Side-chain replacements in a nanobody designed against a DUF3263 protein

The target is the DUF3263 domain-containing protein of Amnibacterium flavum.

Target sequence: MEDMLPPEELSLLTFQDTHPQHRGAKEAAIRTRFGIGSARFYQRVHSLVRRPDVVAEYPQLAFRILRLEESAEHRREERSRMRRVA

Starting nanobody (numbered sequentially, not by an antibody scheme): QVQLVESGGGLVQAGGSLRLSCAASGFTTDDDEFYWYRQAPGKEREWVAAIVISVSLTRYADSVKGRFTISRDNAKNTVYLQMNSLKPEDTAVYYCNVNLIVNDIVVGNYWGQGTQVTVSA

Co-folded model of the target and the binder:
């Protein structure tokens, strides 16, 4: 068993790590580079960083992406709470 | 600049417990990523645990899940690794590592000098 994470999947993670924010050009780049839409890209990234073998091999890369996901969820919850108060 | 000093290592019998400390000096924030790694003789350094306080996020290597607990005392700028049910396979030098985070970007990476943990059969 030579490599637990194929190069394309590693490229998904490294792309997310270097482009953490969703901006207009990112969606086009995802399609050009990976041949998928942004929703599928984020779904694959989400799934990959929860695999124990990926976390074991690339712990800091996976953990930074997990942190970004947790931060985005926290911001959505804060926005929803403020709307209910208003 | 951040300096990390690990302590709490030692010799313990299998089934025993140890608590490692990583004292950080210098400026850190709740967004910073703290890690524990370990390196056994003749092996590559391997990740053990990670923590970020700002989003209450912790993760563990499968080999230590359920036995080790990472925590951080923000008031004292110290990260801990509580190690229970220790096995001879846990014998290694344990290292603390921090990634300093500003606006979702790593702006610094620092390692401690390590603390030896030896688990006898």
């Amino acid at each position: 068993m030579e490599d637990m994470l194929p190069p394309e999947e590693l490229s998904l993670l490294t792309f997310q790590d270097t482009h953490p924010q969703h901006r207009g050009a990112k969606e086009a780049a995802i399609r050009t580079r990976f041949g998928i839409g942004s929703a599928r890209f984020y779904q694959r990234v989400h799934s990959l960083v929860r695999r124990p073998d990926v976390v074991a091999e690339y712990p800091q890369l996976a953990f930074r992406i997990l942190r970004l996901e947790e931060s985005a969820e926290h911001r959505r919850e804060e926005r929803s709470r403020m709307r209910r108060v208003a | 600049q951040v300096q990390l000093v690990e302590s709490g290592g030692g010799l313990v019998q299998a089934g025993g417990s140890l608590r490692l400390s990583c004292a950080a000096s210098g400026f850190t924030t709740d967004d910073d990523e703290f890690y524990w790694y370990r390196q056994a003789p003749g092996k590559e350094r391997e990740w053990v645990a990670a923590i970020v306080i700002s989003v209450s996020l912790t993760r563990y290597a499968d080999s230590v899940k359920g036995r080790f607990t990472i925590s951080r005392d923000n008031a004292k700028n110290t990260v801990y690794l509580q190690m229970n049910s220790l096995k001879p396979e846990d014998t290694a030098v344990y290292y603390c590592n921090v990634n300093l985070i500003v606006n979702d970007i790593v702006v610094g990476n620092y390692w401690g000098q390590g603390t030896q943990v030896t688990v006898s059969a």

All structures are computed rather than measured, as is each judgment of whether a change strengthens, weakens or preserves binding.

The first variant, V55H in the binder's CDR2, ranks worse than the starting design. The valine lies against target E70 and S71, whereas the histidine leaves them and rests on target R67. A compact aliphatic group may fit this part of the helix better than a larger, polar ring. V55 is kept.

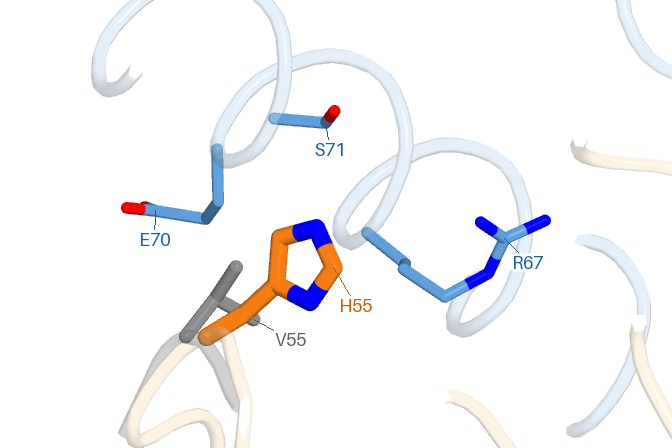
V55H with target R67, E70 and S71, showing the old side chain in gray, the new one in orange and the target's residues in blue. The close-ups each come from a single predicted structure, whose polar contacts are dashed; the text goes by what most predictions agree on, which may be fewer bonds.

I105L, in CDR3, outperforms the starting design in silico. The isoleucine has no lasting contact with the target, but the leucine reaches P20 in a target loop, and binder E33 gains a salt bridge to target R64. Moving the branch point farther from the backbone plausibly lets the side chain meet the nonpolar proline ring. This variant becomes the best design so far.

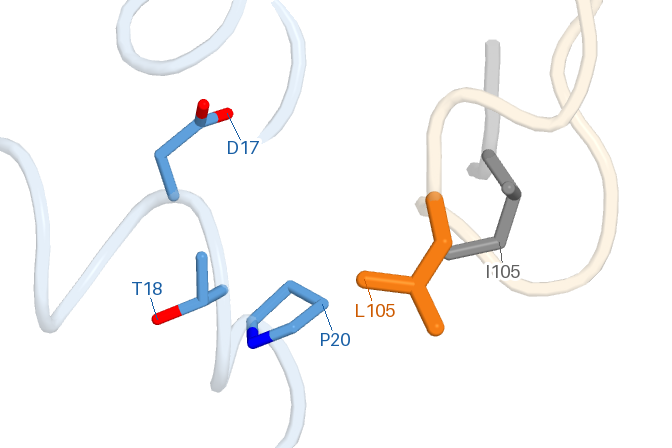
I105L beside target D17, T18 and P20.

With I51P in CDR2, the nanobody comes out far behind the best design so far in the prediction. Proline sits against target F63, which the isoleucine only grazes, and binder D31 gains a salt bridge to target R67. However, the salt bridges from binder E33 to target R64 and from binder D104 to target R67 disappear. Proline restricts the backbone and lacks an amide hydrogen, so it may distort the strand leading into CDR2. I51 stays.

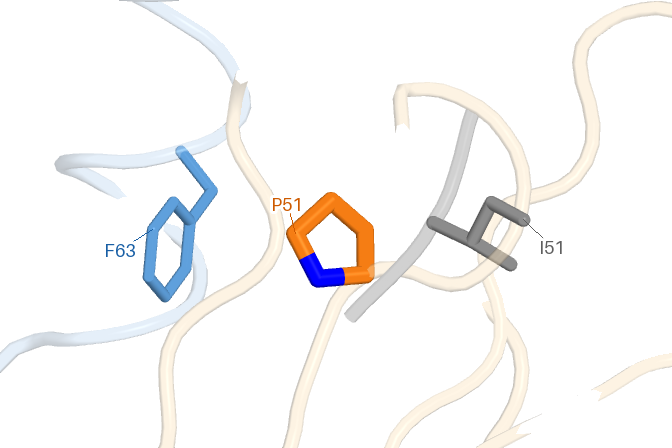
I51P next to target F63.

The CDR1 replacement Y35F is predicted to destabilize the complex. Either ring contacts target Q60 and F63. Binder Y37 and W47 gain contacts with target P59 and A56, respectively, while binder E33 loses its salt bridge to target R64. The tyrosine hydroxyl may help organize this partly polar region, although the position's own contacts do not explain the difference. Y35 is retained.

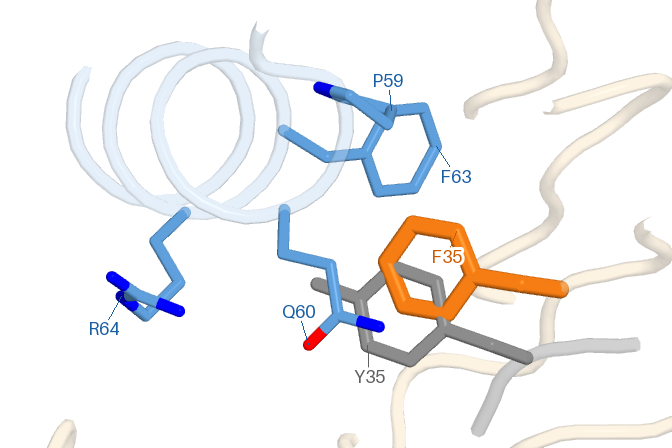
Y35F among target P59, Q60, F63 and R64.

E33D+Y35R+L57Y, spanning CDR1 and CDR2, ranks far worse than the best design so far. Beforehand, binder E33 pairs with target R64 and R67, binder Y35 covers target Q60 and F63, and binder L57 lies on target F63, L66 and R67. The variant cannot be placed reliably on the target, so its contacts are unknown. An added positive charge near the target's arginines could be unfavorable, but no single replacement can be blamed, and none is carried forward.

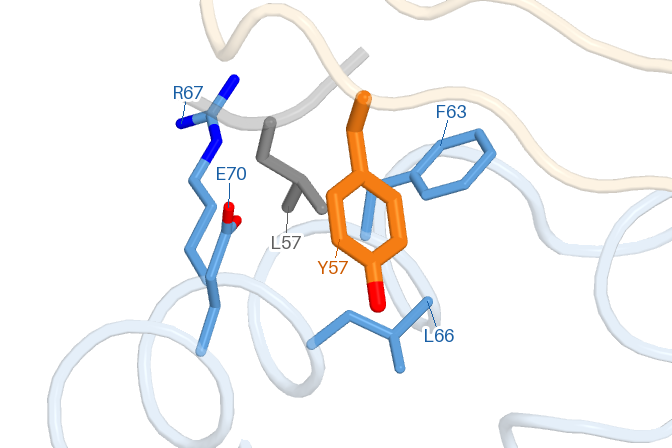
L57Y with target F63, L66, R67 and E70.

On its own, L57Q underperforms by a wide margin in silico. Leucine occupies a largely nonpolar patch formed by target F63, L66 and, presumably, the aliphatic part of R67. With glutamine, the prediction finds no dependable binding arrangement. The likely inference is that a polar amide is a poor cover for this patch, and L57 remains.

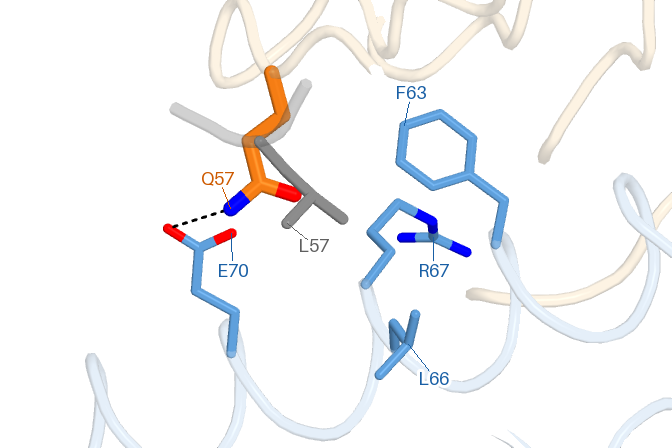
L57Q with target F63, L66, R67 and E70.

V52Y, also in CDR2, is predicted to destabilize the complex greatly. Tyrosine touches target F63 and R67 just as valine does, and binder L57 even gains contact with target E70. These contacts do not account for the drop. One possibility is that the ring is too bulky for a space that valine already fills. The replacement is set aside.

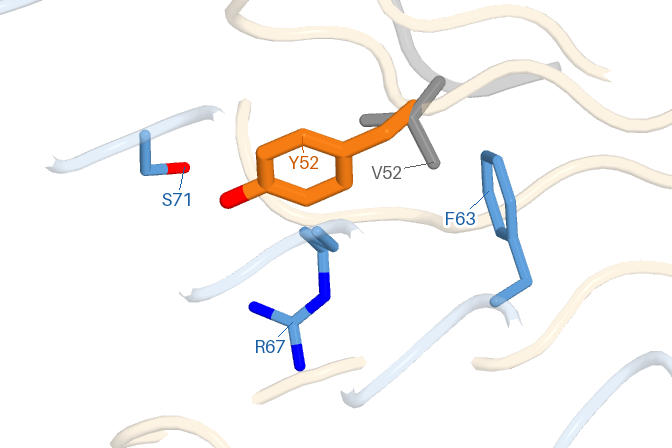
V52Y near target F63, R67 and S71.

The variant R59T, at the end of CDR2, falls far behind in the prediction. The binder's arginine extends over target F63 and L66, whereas the threonine variant has no trustworthy placement on the target. Arginine can pack through its long hydrocarbon stem, and a short, branched threonine probably cannot span the same distance. The best design so far is unchanged.

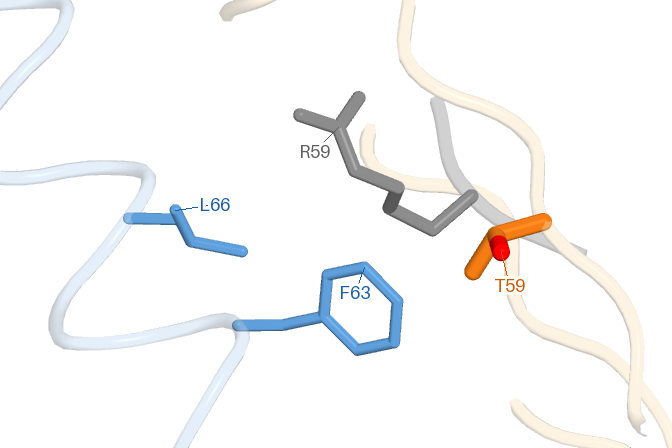
R59T beside target F63 and L66.

In CDR3, V106P ranks worse. Proline preserves the valine's contact with target R64, but the surroundings change: binder E33 loses its salt bridge to target R64, binder N99 its hydrogen bond to target Q60, and binder D104 its contact with target P20. Such scattered losses suggest that a constrained backbone shifts the loop. V106 is kept.

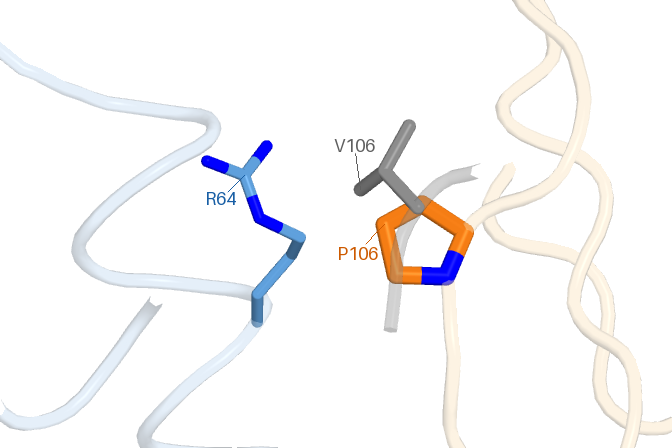
V106P next to target R64.

R59K comes out about level with the best design so far. Lysine still reaches target F63 but no longer L66, and binder L57 picks up target E70. Set against R59T, this suggests that reach matters more here than arginine's particular head group. With no clear predicted gain, the lysine is not adopted.

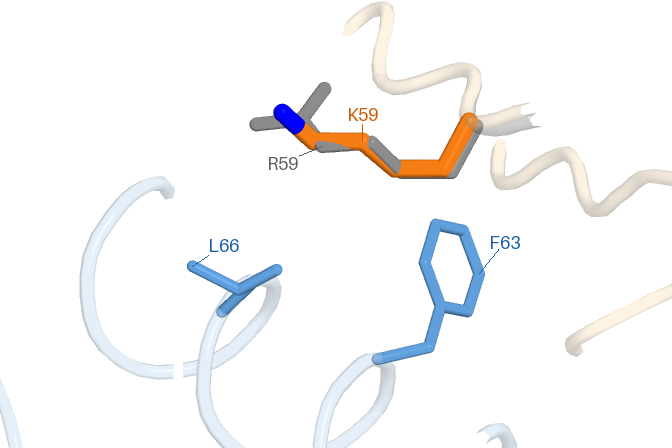
R59K beside target F63 and L66.

The combination E33Y+A50F+R59W underperforms severely in silico. It puts aromatic rings in place of the glutamate that pairs with target R64 and R67, the alanine that abuts target F63, and the arginine that lies across target F63 and L66. No reliable model of the complex results. Crowding around target F63 is a reasonable guess, but the individual effects cannot be separated, and all three replacements are dropped.

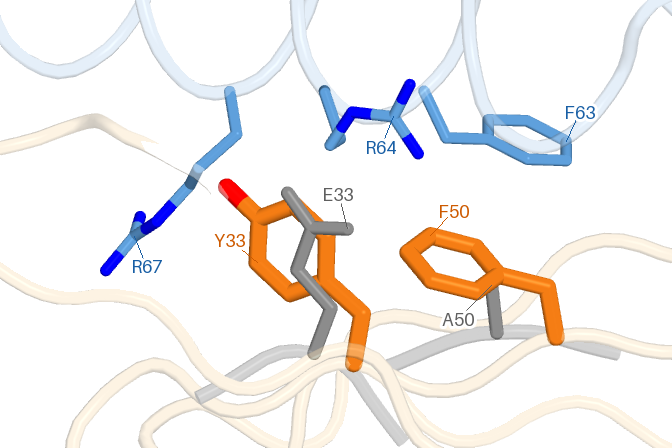
E33Y and A50F with target F63, R64 and R67.

V55K+N97A+L105W ranks far worse than the best design so far. At binder position 55, lysine keeps the contact with target E70 and adds a hydrogen bond to target S71, while tryptophan at 105 still meets target P20. Alanine at 97, however, cannot make the asparagine's hydrogen bond to target Q60. Elsewhere, binder D104 exchanges its contact with target P20 for a hydrogen bond to target S71, and target R64 loses its salt bridge with binder E33 and its packing with binder V106. The gains apparently fail to offset the losses, though the responsible replacement is not isolated. None is kept.

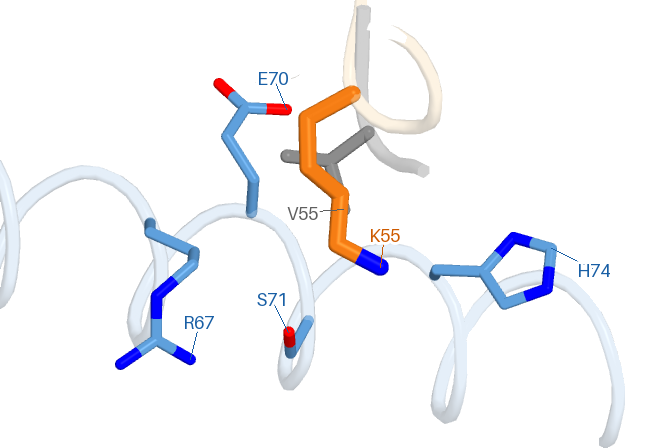
V55K with target R67, E70, S71 and H74.

L105D is predicted to destabilize the complex. Leucine rests on target P20, but aspartate finds no steady partner. Binder D104 also leaves target P20, binder V106 leaves target R64, and the salt bridge from binder E33 to that arginine is lost. Together with I105L, this points to a preference for a suitably shaped nonpolar group beside the target's proline. L105 stays.

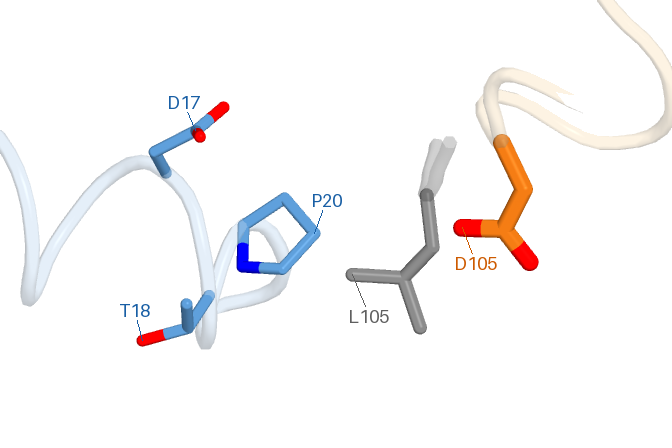
L105D beside target D17, T18 and P20.

I53W+R59Q+N99E comes out ahead in the prediction. Binder position 53 makes no sustained target contact as either isoleucine or tryptophan. At 59, glutamine keeps the contact with target F63 and trades target L66 for target V55, consistent with a position that needs reach more than positive charge. At 99, the asparagine's hydrogen bond to target Q60 gives way to a glutamate that lies against Q60 and forms a salt bridge with target R64. Binder E33 gives up its own bridge to R64 and settles against target R67, and binder L57 shifts from target R67 to E70. The new charge pair is a plausible contributor, but the credit belongs to the three replacements as a set. All are carried into the new best design so far.

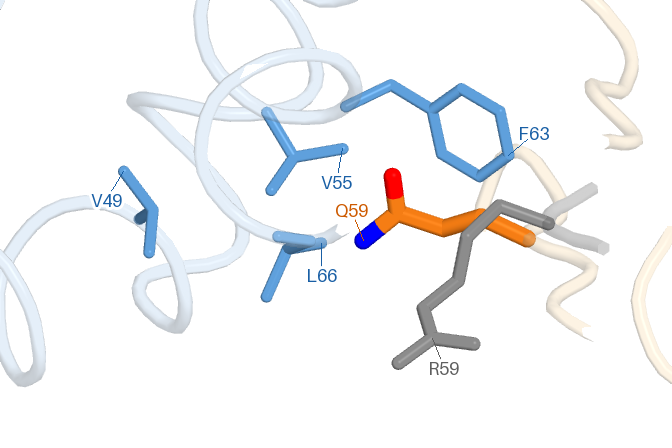
R59Q with target V49, V55, F63 and L66.

On this background, E33L outperforms the best design so far in silico. The glutamate contacts target F63, R64 and R67 and forms a salt bridge with R67. Leucine touches the same residues without that bridge. A nonpolar side chain may suit the phenylalanine ring and arginine stems, and it avoids the cost of stripping water from a carboxylate. Binder E99 and D104 still supply charge partners for these arginines, so the benefit could depend on that setting. L33 is adopted.

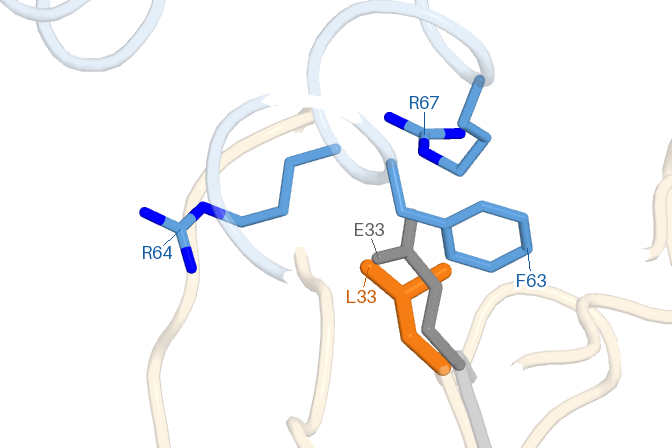
E33L among target F63, R64 and R67.

The CDR3 variant E99D+I101V+V106F ranks far worse than the best design so far. Aspartate at 99 retains the salt bridge to target R64 and hydrogen bonds to target Q60 instead of lying against it. Position 101 only brushes target R67 with either side chain, and phenylalanine at 106 meets target R64 as valine does. Such similar contacts leave the large drop unexplained, although a shorter acid or a bulkier neighbor might strain the fit around R64. These replacements are not retained.

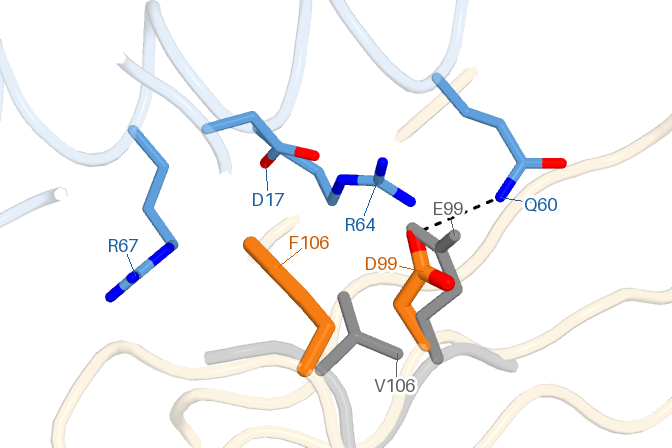
E99D and V106F with target D17, Q60, R64 and R67.

The best design overall is E33L+I53W+R59Q+N99E+I105L. It ranks far better than the starting nanobody, and its interface is predicted with confidence.

Final sequence: QVQLVESGGGLVQAGGSLRLSCAASGFTTDDDLFYWYRQAPGKEREWVAAIVWSVSLTQYADSVKGRFTISRDNAKNTVYLQMNSLKPEDTAVYYCNVELIVNDLVVGNYWGQGTQVTVSA

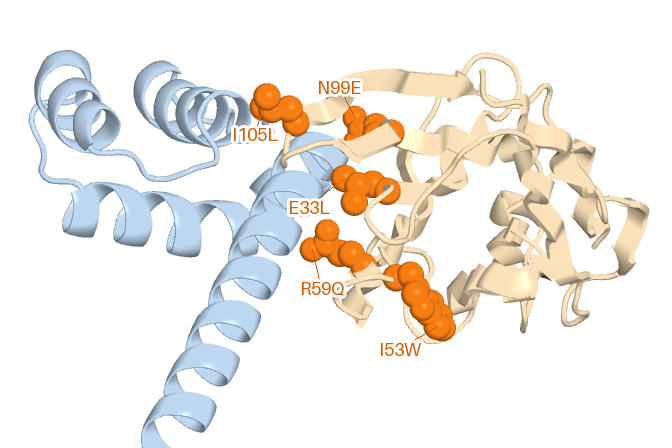
The whole final complex, with the target in pale blue, the binder in pale orange and the side chains that differ from the start as orange spheres.

Against this target, the predictions favor a binder that surrounds target F63 with closely fitting, mostly nonpolar side chains. Binder L33, Y35, A50, V52 and L57 provide this cover, with tyrosine preferred to phenylalanine at 35. Binder position 59 appears to need a long, flexible side chain: arginine and lysine perform alike, and glutamine is accommodated in combination. Around this center, binder W47 lies on target V55 and P59, a compact valine at binder position 55 meets target E70, S71 and H74, and leucine at binder position 105 reaches target T18 and P20.

The favored design also supplies partners for the target's polar groups. Binder Y37 and N97 hydrogen bond to target Q60, the acidic binder residues E99 and D104 pair with target R64 and R67, respectively, and binder V106 rests against R64. With those charge pairs present, leucine is preferred to another acid at 33. In the binder, the predictions disfavor proline at 51 or 106, bulky rings such as tyrosine at 52 or histidine at 55, a polar amide at 57, a short threonine at 59 and a negative charge at 105.